# Side-chain replacements in a minibinder against a PadR-family protein

The target was the transcription regulator PadR N-terminal domain-containing protein from Streptosporangiales.

Target sequence: MMMDDDLRLPPHPPLAPRVRRGDVRVALLRLLLEEPRNGYQMIEEISRRSGGVWRPSPGSVYPALQQMEDEGLVEGEESGGSRTYRLTGEGRRHADERAEPWDEVARSLPEDRHELRLLWAQLGEAFVHLTHVAGDRQVAEAKKLLRSTRQEMFRILSEG

Starting binder sequence: GIDLTKFSLRELIEMYNAVSRQYQAVYARSLARHASGEATDESGEEDDDAIDRLLMEMIELWFAIQDKIASQ

All structures and binding effects described here were predicted by computation, not measured in a laboratory.

## Step 1: A35G

Ala35, on the binder's first helix, rested against target Tyr62 and was replaced with glycine. The predictions suggested that A35G left affinity lower, so alanine stayed.

Gly35 only grazed Tyr62, and binder Tyr27 lost its contact with target Ser57. Removing the methyl group probably cost some packing, and glycine may also have loosened the helix.

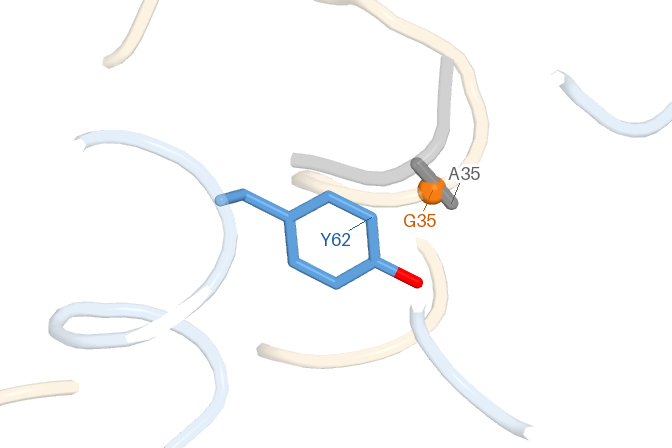
A35G beside target Tyr62, with the old side chain in gray, the new one in orange and the target's residues in blue. Each close-up shows one of several predicted models, with close polar atoms joined by dashes; some don't hold up in repeat predictions, and the text doesn't count them.

## Step 2: W62Q

Trp62, on the binder's second helix, lay against target His12 and Pro13. Replacing it with glutamine was predicted to weaken binding greatly, and tryptophan was retained.

The variant could not be placed reliably on the target, leaving its contacts unknown. Aromatic rings pack well against proline, and glutamine presumably could not supply that broad, flat surface.

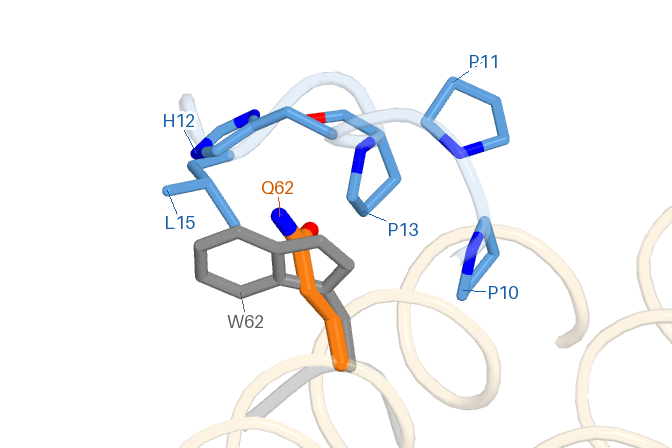
W62Q laid onto the earlier design's pose, with target Pro10 to Pro13 and Leu15.

## Step 3: Q24E

Binder Gln24, a first-helix residue without a steady target contact, became glutamate. The predicted outcome was a large gain of affinity, and this variant became the best design so far.

Glu24 formed a salt bridge with target Arg55, which also gained a hydrogen bond from binder Tyr23. Elsewhere, binder Met56 met target Pro17, while binder Asp52 lost its salt bridge to target Arg18 and binder Glu60 left target Phe154. Since glutamine and glutamate are nearly the same shape, the added charge was the likely cause.

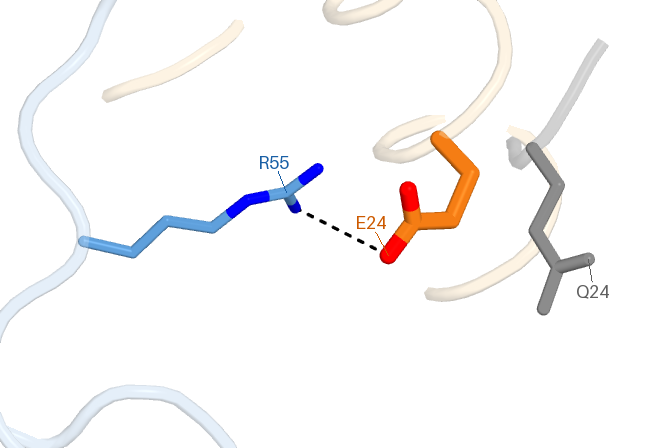
Q24E beside target Arg55.

## Step 4: E60L

Glu60, on the binder's second helix, now had no consistent partner and was replaced with leucine. The E60L form was predicted to grip the target about as tightly as before and was not kept.

Leu60 found no partner either, which probably explained the indifference. Several binder contacts with target Pro17 disappeared, while others appeared at target Pro10 and Ser57.

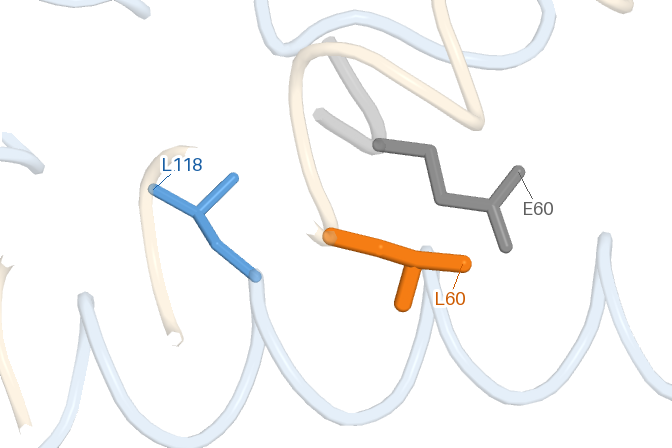
E60L shown with target Leu118.

## Step 5: I51M

Binder Ile51, on the second helix, sat against target Ser57. Following its replacement with methionine, the target was expected to be bound less well than by the best design so far. Isoleucine stayed.

Met51 merely brushed target Ser57 and Pro58. Binder Asp49 and Asp52 gained salt bridges to target Arg18, but binder Tyr23 lost its hydrogen bond and packing around target Pro17 thinned. Compact, branched isoleucine may have seated the helix better than flexible methionine.

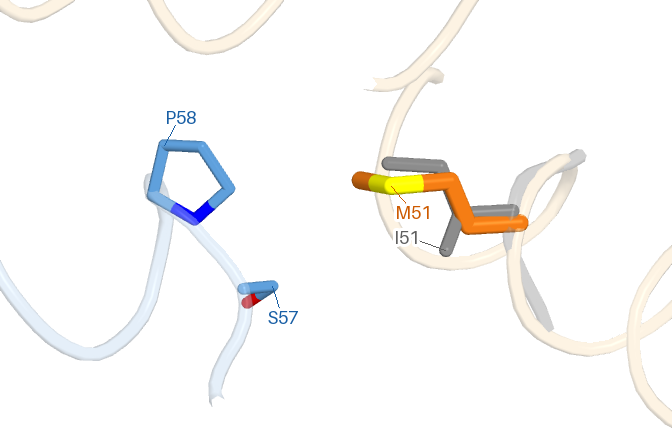
I51M with target Ser57 and Pro58, the old binder laid onto the new pose.

## Step 6: R10H

Arg10, on the binder's first helix, leaned on target Leu7. When histidine was introduced, the modelled complex was about as tight as before, and the replacement was set aside.

His10 touched the same leucine, suggesting that this contact did not need arginine's length or charge.

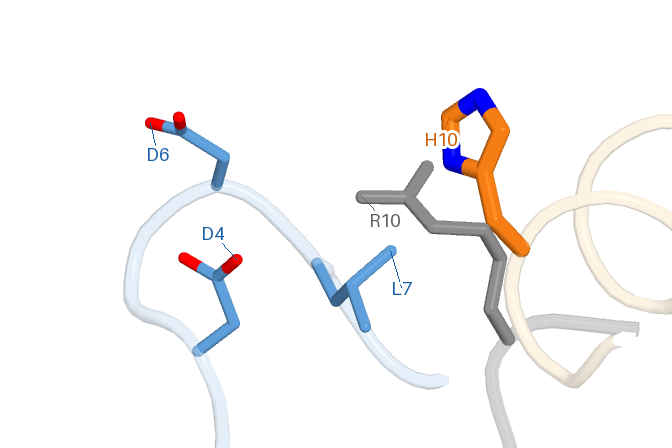
R10H with target Asp4, Asp6 and Leu7.

## Step 7: L55I

Binder Leu55, on the second helix, contacted target Pro14 and Pro17 and was replaced with isoleucine. It appeared from the computation that L55I lowered affinity, so leucine remained.

Ile55 touched target Pro14, Leu15 and Ala16 but not Pro17. Neighboring contacts rearranged, with binder Ile51 leaving target Ser57 and binder Ile59 leaving target Leu15. Moving the branch closer to the backbone probably spoiled the fit to this loop, even at equal size.

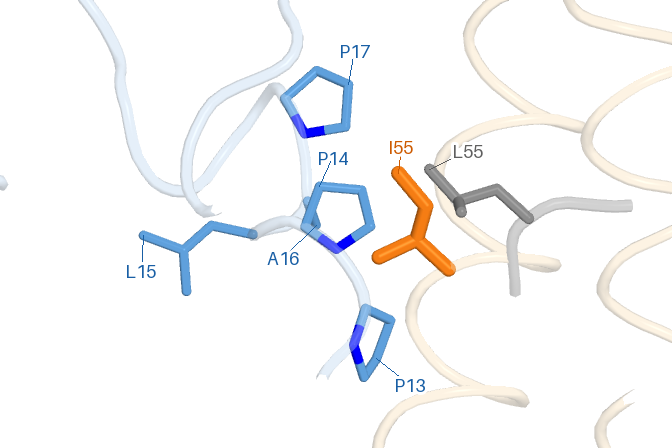
L55I with target Pro13 through Pro17.

## Step 8: W62Y

Binder Trp62, still against target His12 and Pro13, was replaced with tyrosine. W62Y was predicted to leave binding essentially unchanged and was not carried forward.

Tyr62 kept both contacts and also reached target Pro11. Set beside the glutamine result, this suggested that the position needed an aromatic face, which either residue could provide.

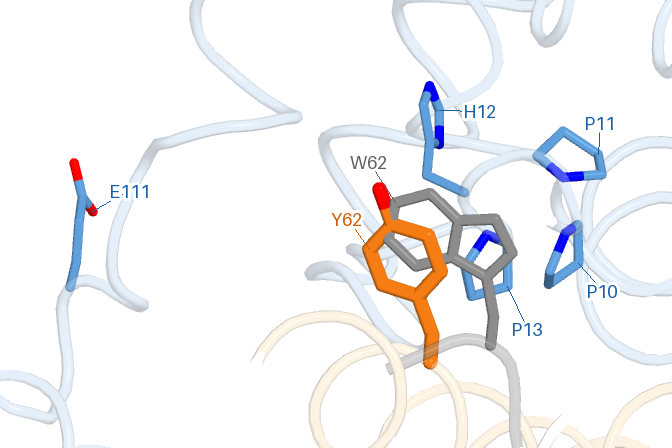
W62Y with target Pro10 to Pro13 and Glu111.

## Step 9: S30W

Ser30, on the binder's first helix, was tucked against target Pro58 and became tryptophan. For S30W, the prediction was a large loss of affinity, and serine stayed.

No dependable binding pose emerged. The likeliest explanation was that a space suited to serine could not hold so bulky a ring system.

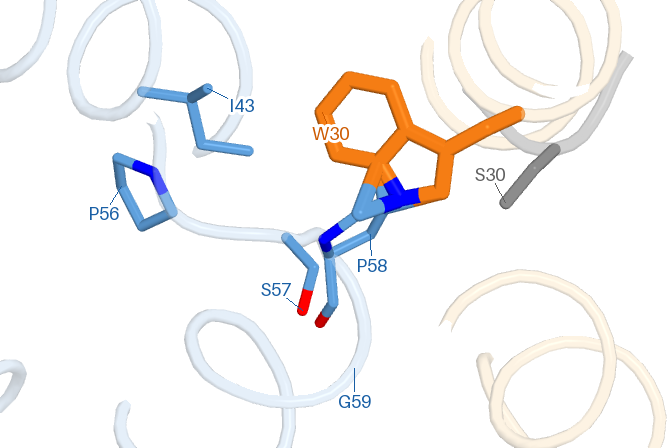
S30W with target Ile43 and Pro56 to Gly59.

## Step 10: Y23R

Binder Tyr23, on the first helix, hydrogen-bonded to target Arg55 and was replaced with arginine. The Y23R form held the target less tightly in the predictions and was dropped.

Arg23 put a positive charge close to that of Arg55. The binder shifted, losing packing at target Ser57 and Pro17. Trading a hydrogen bond for repulsion plausibly accounted for the decline.

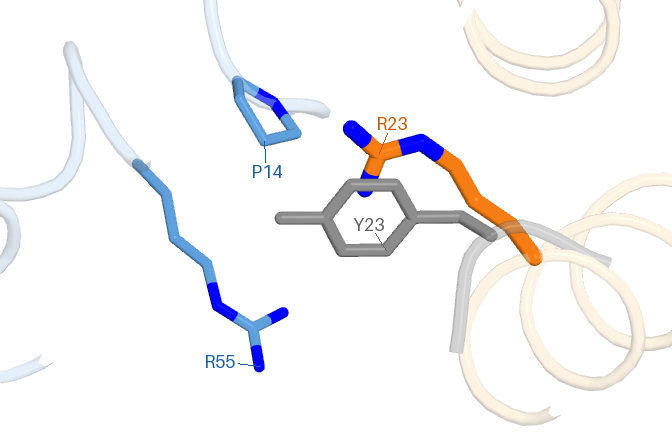
Y23R with target Pro14 and Arg55.

## Step 11: Q66L

Gln66, on the binder's second helix, made no lasting target contact. After its replacement with leucine, the target was expected to be bound better, and Q66L joined Q24E in the best design so far.

Leu66 settled against target Trp120. Binder Ile13 gained a contact with target Pro10 as binder Ile65 lost one, and binder Trp62 reached target Ala121. Covering nonpolar surface on Trp120 probably contributed to the gain.

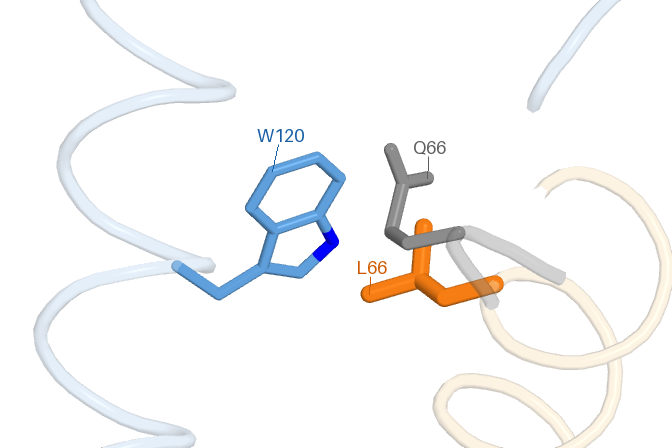
Q66L beside target Trp120.

## Step 12: A35I, D52L and M56E

Binder Ala35, which touched target Tyr62, became isoleucine. On the binder's second helix, Asp52, again salt-bridged to target Arg18, became leucine, and Met56, which touched target Pro17, became glutamate. With all three introduced, the computed complex was tighter, and all were carried forward.

Ile35 kept the Tyr62 contact, Leu52 lay against Pro17 and Arg18, and Glu56 took over the salt bridge. Binder Asp48 also engaged target Ser57 and Gly59, although binder Leu66 left target Trp120. Positions 52 and 56 had exchanged roles, perhaps with better geometry, but no single replacement could be credited.

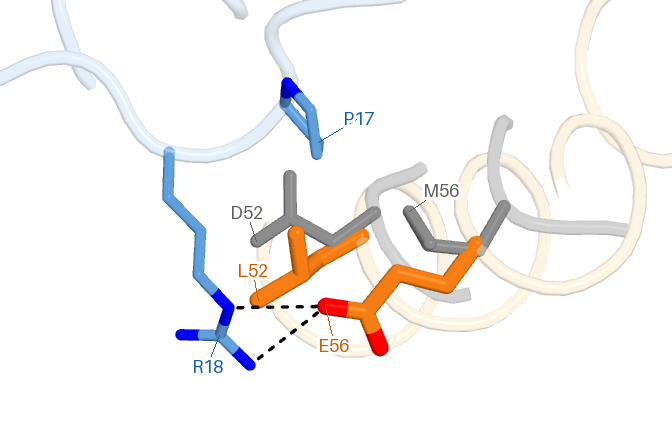
D52L and M56E with target Pro17 and Arg18.

## Step 13: H34P

Binder His34, on the first helix, nestled among target Pro58, Gly59, Tyr62 and Pro63 and was replaced with proline. H34P left predicted affinity far lower, so histidine stayed.

The variant had no trustworthy pose. Proline lacks the backbone amide hydrogen that a helix uses for hydrogen bonding, so it may have distorted the helix as well as removing histidine's packing.

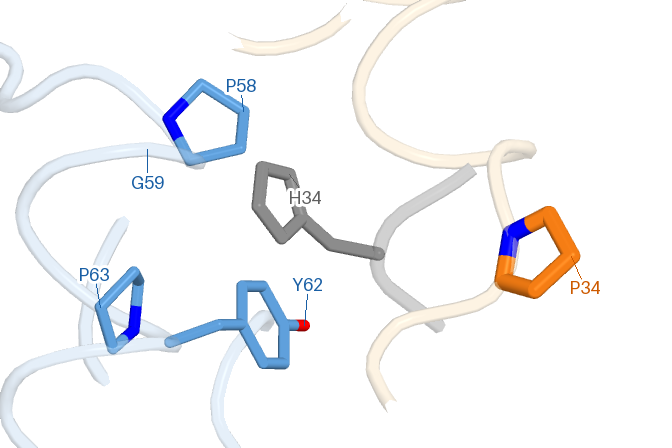
H34P laid onto the earlier design's pose, with target Pro58, Gly59, Tyr62 and Pro63.

## Step 14: R10M, Y23N and E56M

Binder Arg10, Tyr23 and Glu56 became methionine, asparagine and methionine. They had respectively touched target Leu7, hydrogen-bonded to target Arg55 and salt-bridged to target Arg18. The combination was predicted to weaken binding severely and was discarded.

Neither methionine held a steady contact, and Asn23 scarcely reached Arg55. The pose shifted, and binder Tyr16 lost its hold on target Pro11 and Pro13. Losing polar links to both arginines may have been costly, though the three effects could not be separated.

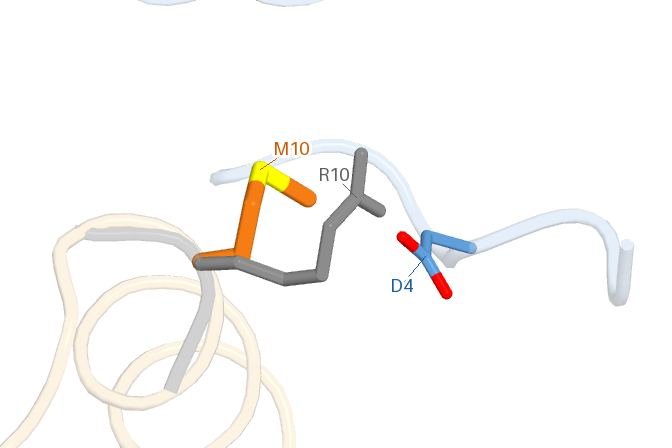
R10M with target Asp4, the old binder laid onto the new pose.

## Step 15: Y27F, L52D and W62Y

Binder Tyr27, on the first helix, lay against target Arg55, Ser57 and Pro58 and hydrogen-bonded to the backbone of target Pro56. It became phenylalanine, while binder Leu52 (on target Pro17 and Arg18) became aspartate and binder Trp62 (on target His12 and Pro13) became tyrosine. The predicted result was a loss of affinity, and none was kept.

Phe27 lost the hydrogen bond but added target Ile43, Tyr62 preserved tryptophan's contacts, and Asp52 had no stable partner. Binder Tyr23 also lost its bond to Arg55. Because W62Y alone had been neutral, suspicion fell on the other two replacements.

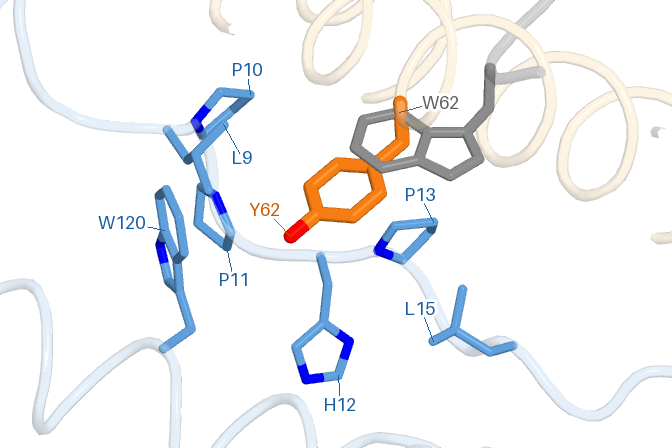
W62Y with target Leu9 to Pro13, Leu15 and Trp120.

## Step 16: I13F, H34K and I35W

On the binder's first helix, Ile13 touched target Leu7 and Pro10, His34 sat in the target patch around Pro58 and Pro63, and Ile35 touched target Tyr62. They became phenylalanine, lysine and tryptophan. This form was computed to grip the target far less tightly and was not retained.

Its position on the target was too uncertain to assign contacts. Crowding by the larger rings and loss of histidine's fit were both possible causes.

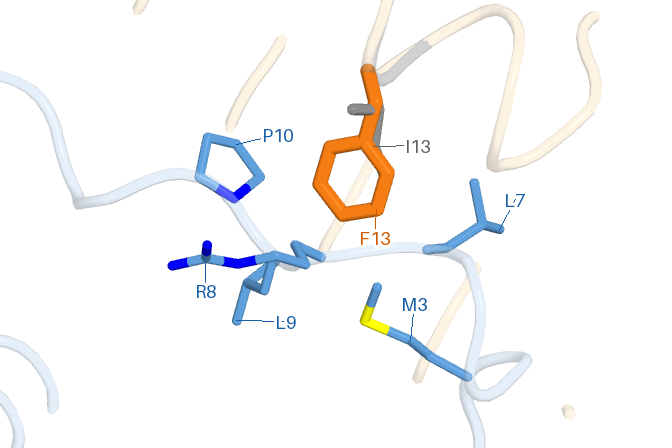
I13F laid onto the earlier design's pose, with target Met3 and Leu7 to Pro10.

## Step 17: I51F

Binder Ile51, against target Ser57, was replaced with phenylalanine. Following I51F, predicted binding was far worse than for the best design so far, and isoleucine stayed.

Phe51 touched target Ser57 and Pro58, but binder Tyr23, Tyr27 and Asp48 lost contacts with target Arg55, Ser57 and Gly59, respectively. As with methionine, a longer side chain seemed to unsettle the surrounding interface.

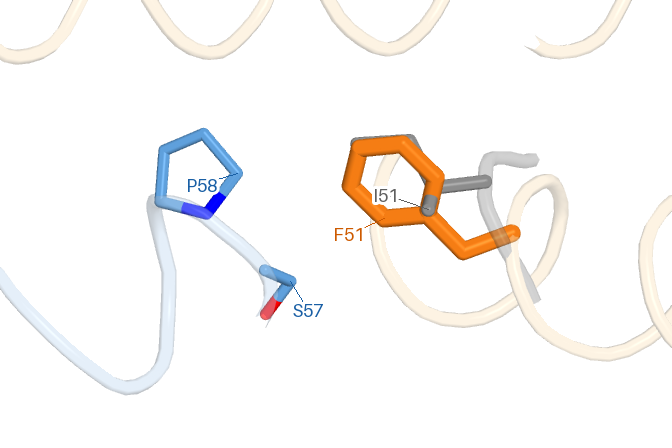
I51F with target Ser57 and Pro58.

## Step 18: Y27F

Binder Tyr27, which lay along target Arg55 to Pro58 and bonded to the Pro56 backbone, was now replaced on its own. With phenylalanine introduced, the modelled complex was about equally tight, and tyrosine remained.

Phe27 contacted target Ile43, Arg55 and Pro58 without the hydrogen bond, so the ring apparently mattered more than the hydroxyl. This pointed to L52D as the likely liability in step 15, although it was never tested alone.

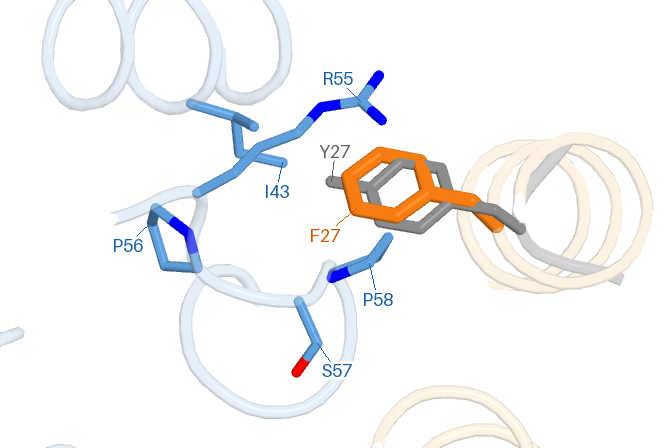
Y27F with target Ile43 and Arg55 to Pro58.

## The resulting design

The best design overall came from step 12 and carried Q24E, A35I, D52L, M56E and Q66L. Its predicted binding was far stronger than that of the starting binder, and its interface was modelled with confidence.

Final binder sequence: GIDLTKFSLRELIEMYNAVSRQYEAVYARSLARHISGEATDESGEEDDDAILRLLEEMIELWFAILDKIASQ

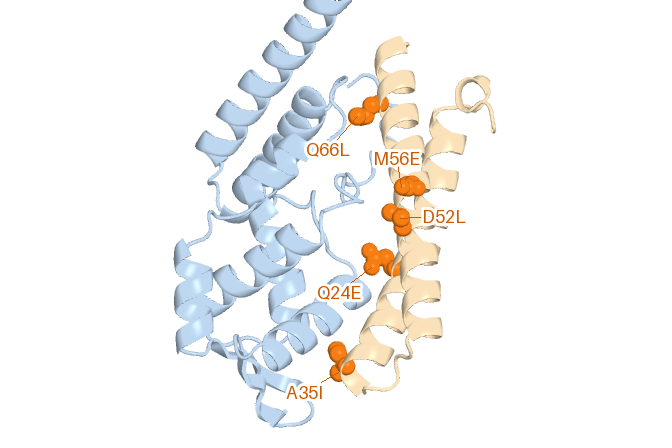
The whole final complex, with the target in pale blue, the binder in pale orange and side chains that differ from the start as orange spheres.

## What this target wants from a binder

Along the target's proline-rich loop from Leu7 to Pro17, the predictions favored nonpolar and aromatic side chains. Binder position 62 did best with tryptophan or tyrosine, and position 55 preferred leucine to isoleucine. Binder Ile13, Tyr16, Met58, Ile59 and Phe63 also lined this loop. Leucine was favored at binder position 66, although its contact with target Trp120 did not persist.

Around target Ser57 to Pro63, the favored binder had an aromatic ring at 27, a small residue at 30, histidine at 34, a modest nonpolar side chain at 35 and isoleucine at 51. Two target arginines were best met with acids: Arg55 by binder Glu24, supported by Tyr23, and Arg18 by binder Glu56 beside Leu52, a pairing tested only in combined replacements. Binder positions 10 and 60 tolerated the single replacements tried.

The predictions argued against a positive charge facing target Arg55, extra bulk at binder positions 30 and 51, proline at 34, glycine at 35 and loss of the aromatic ring at 62.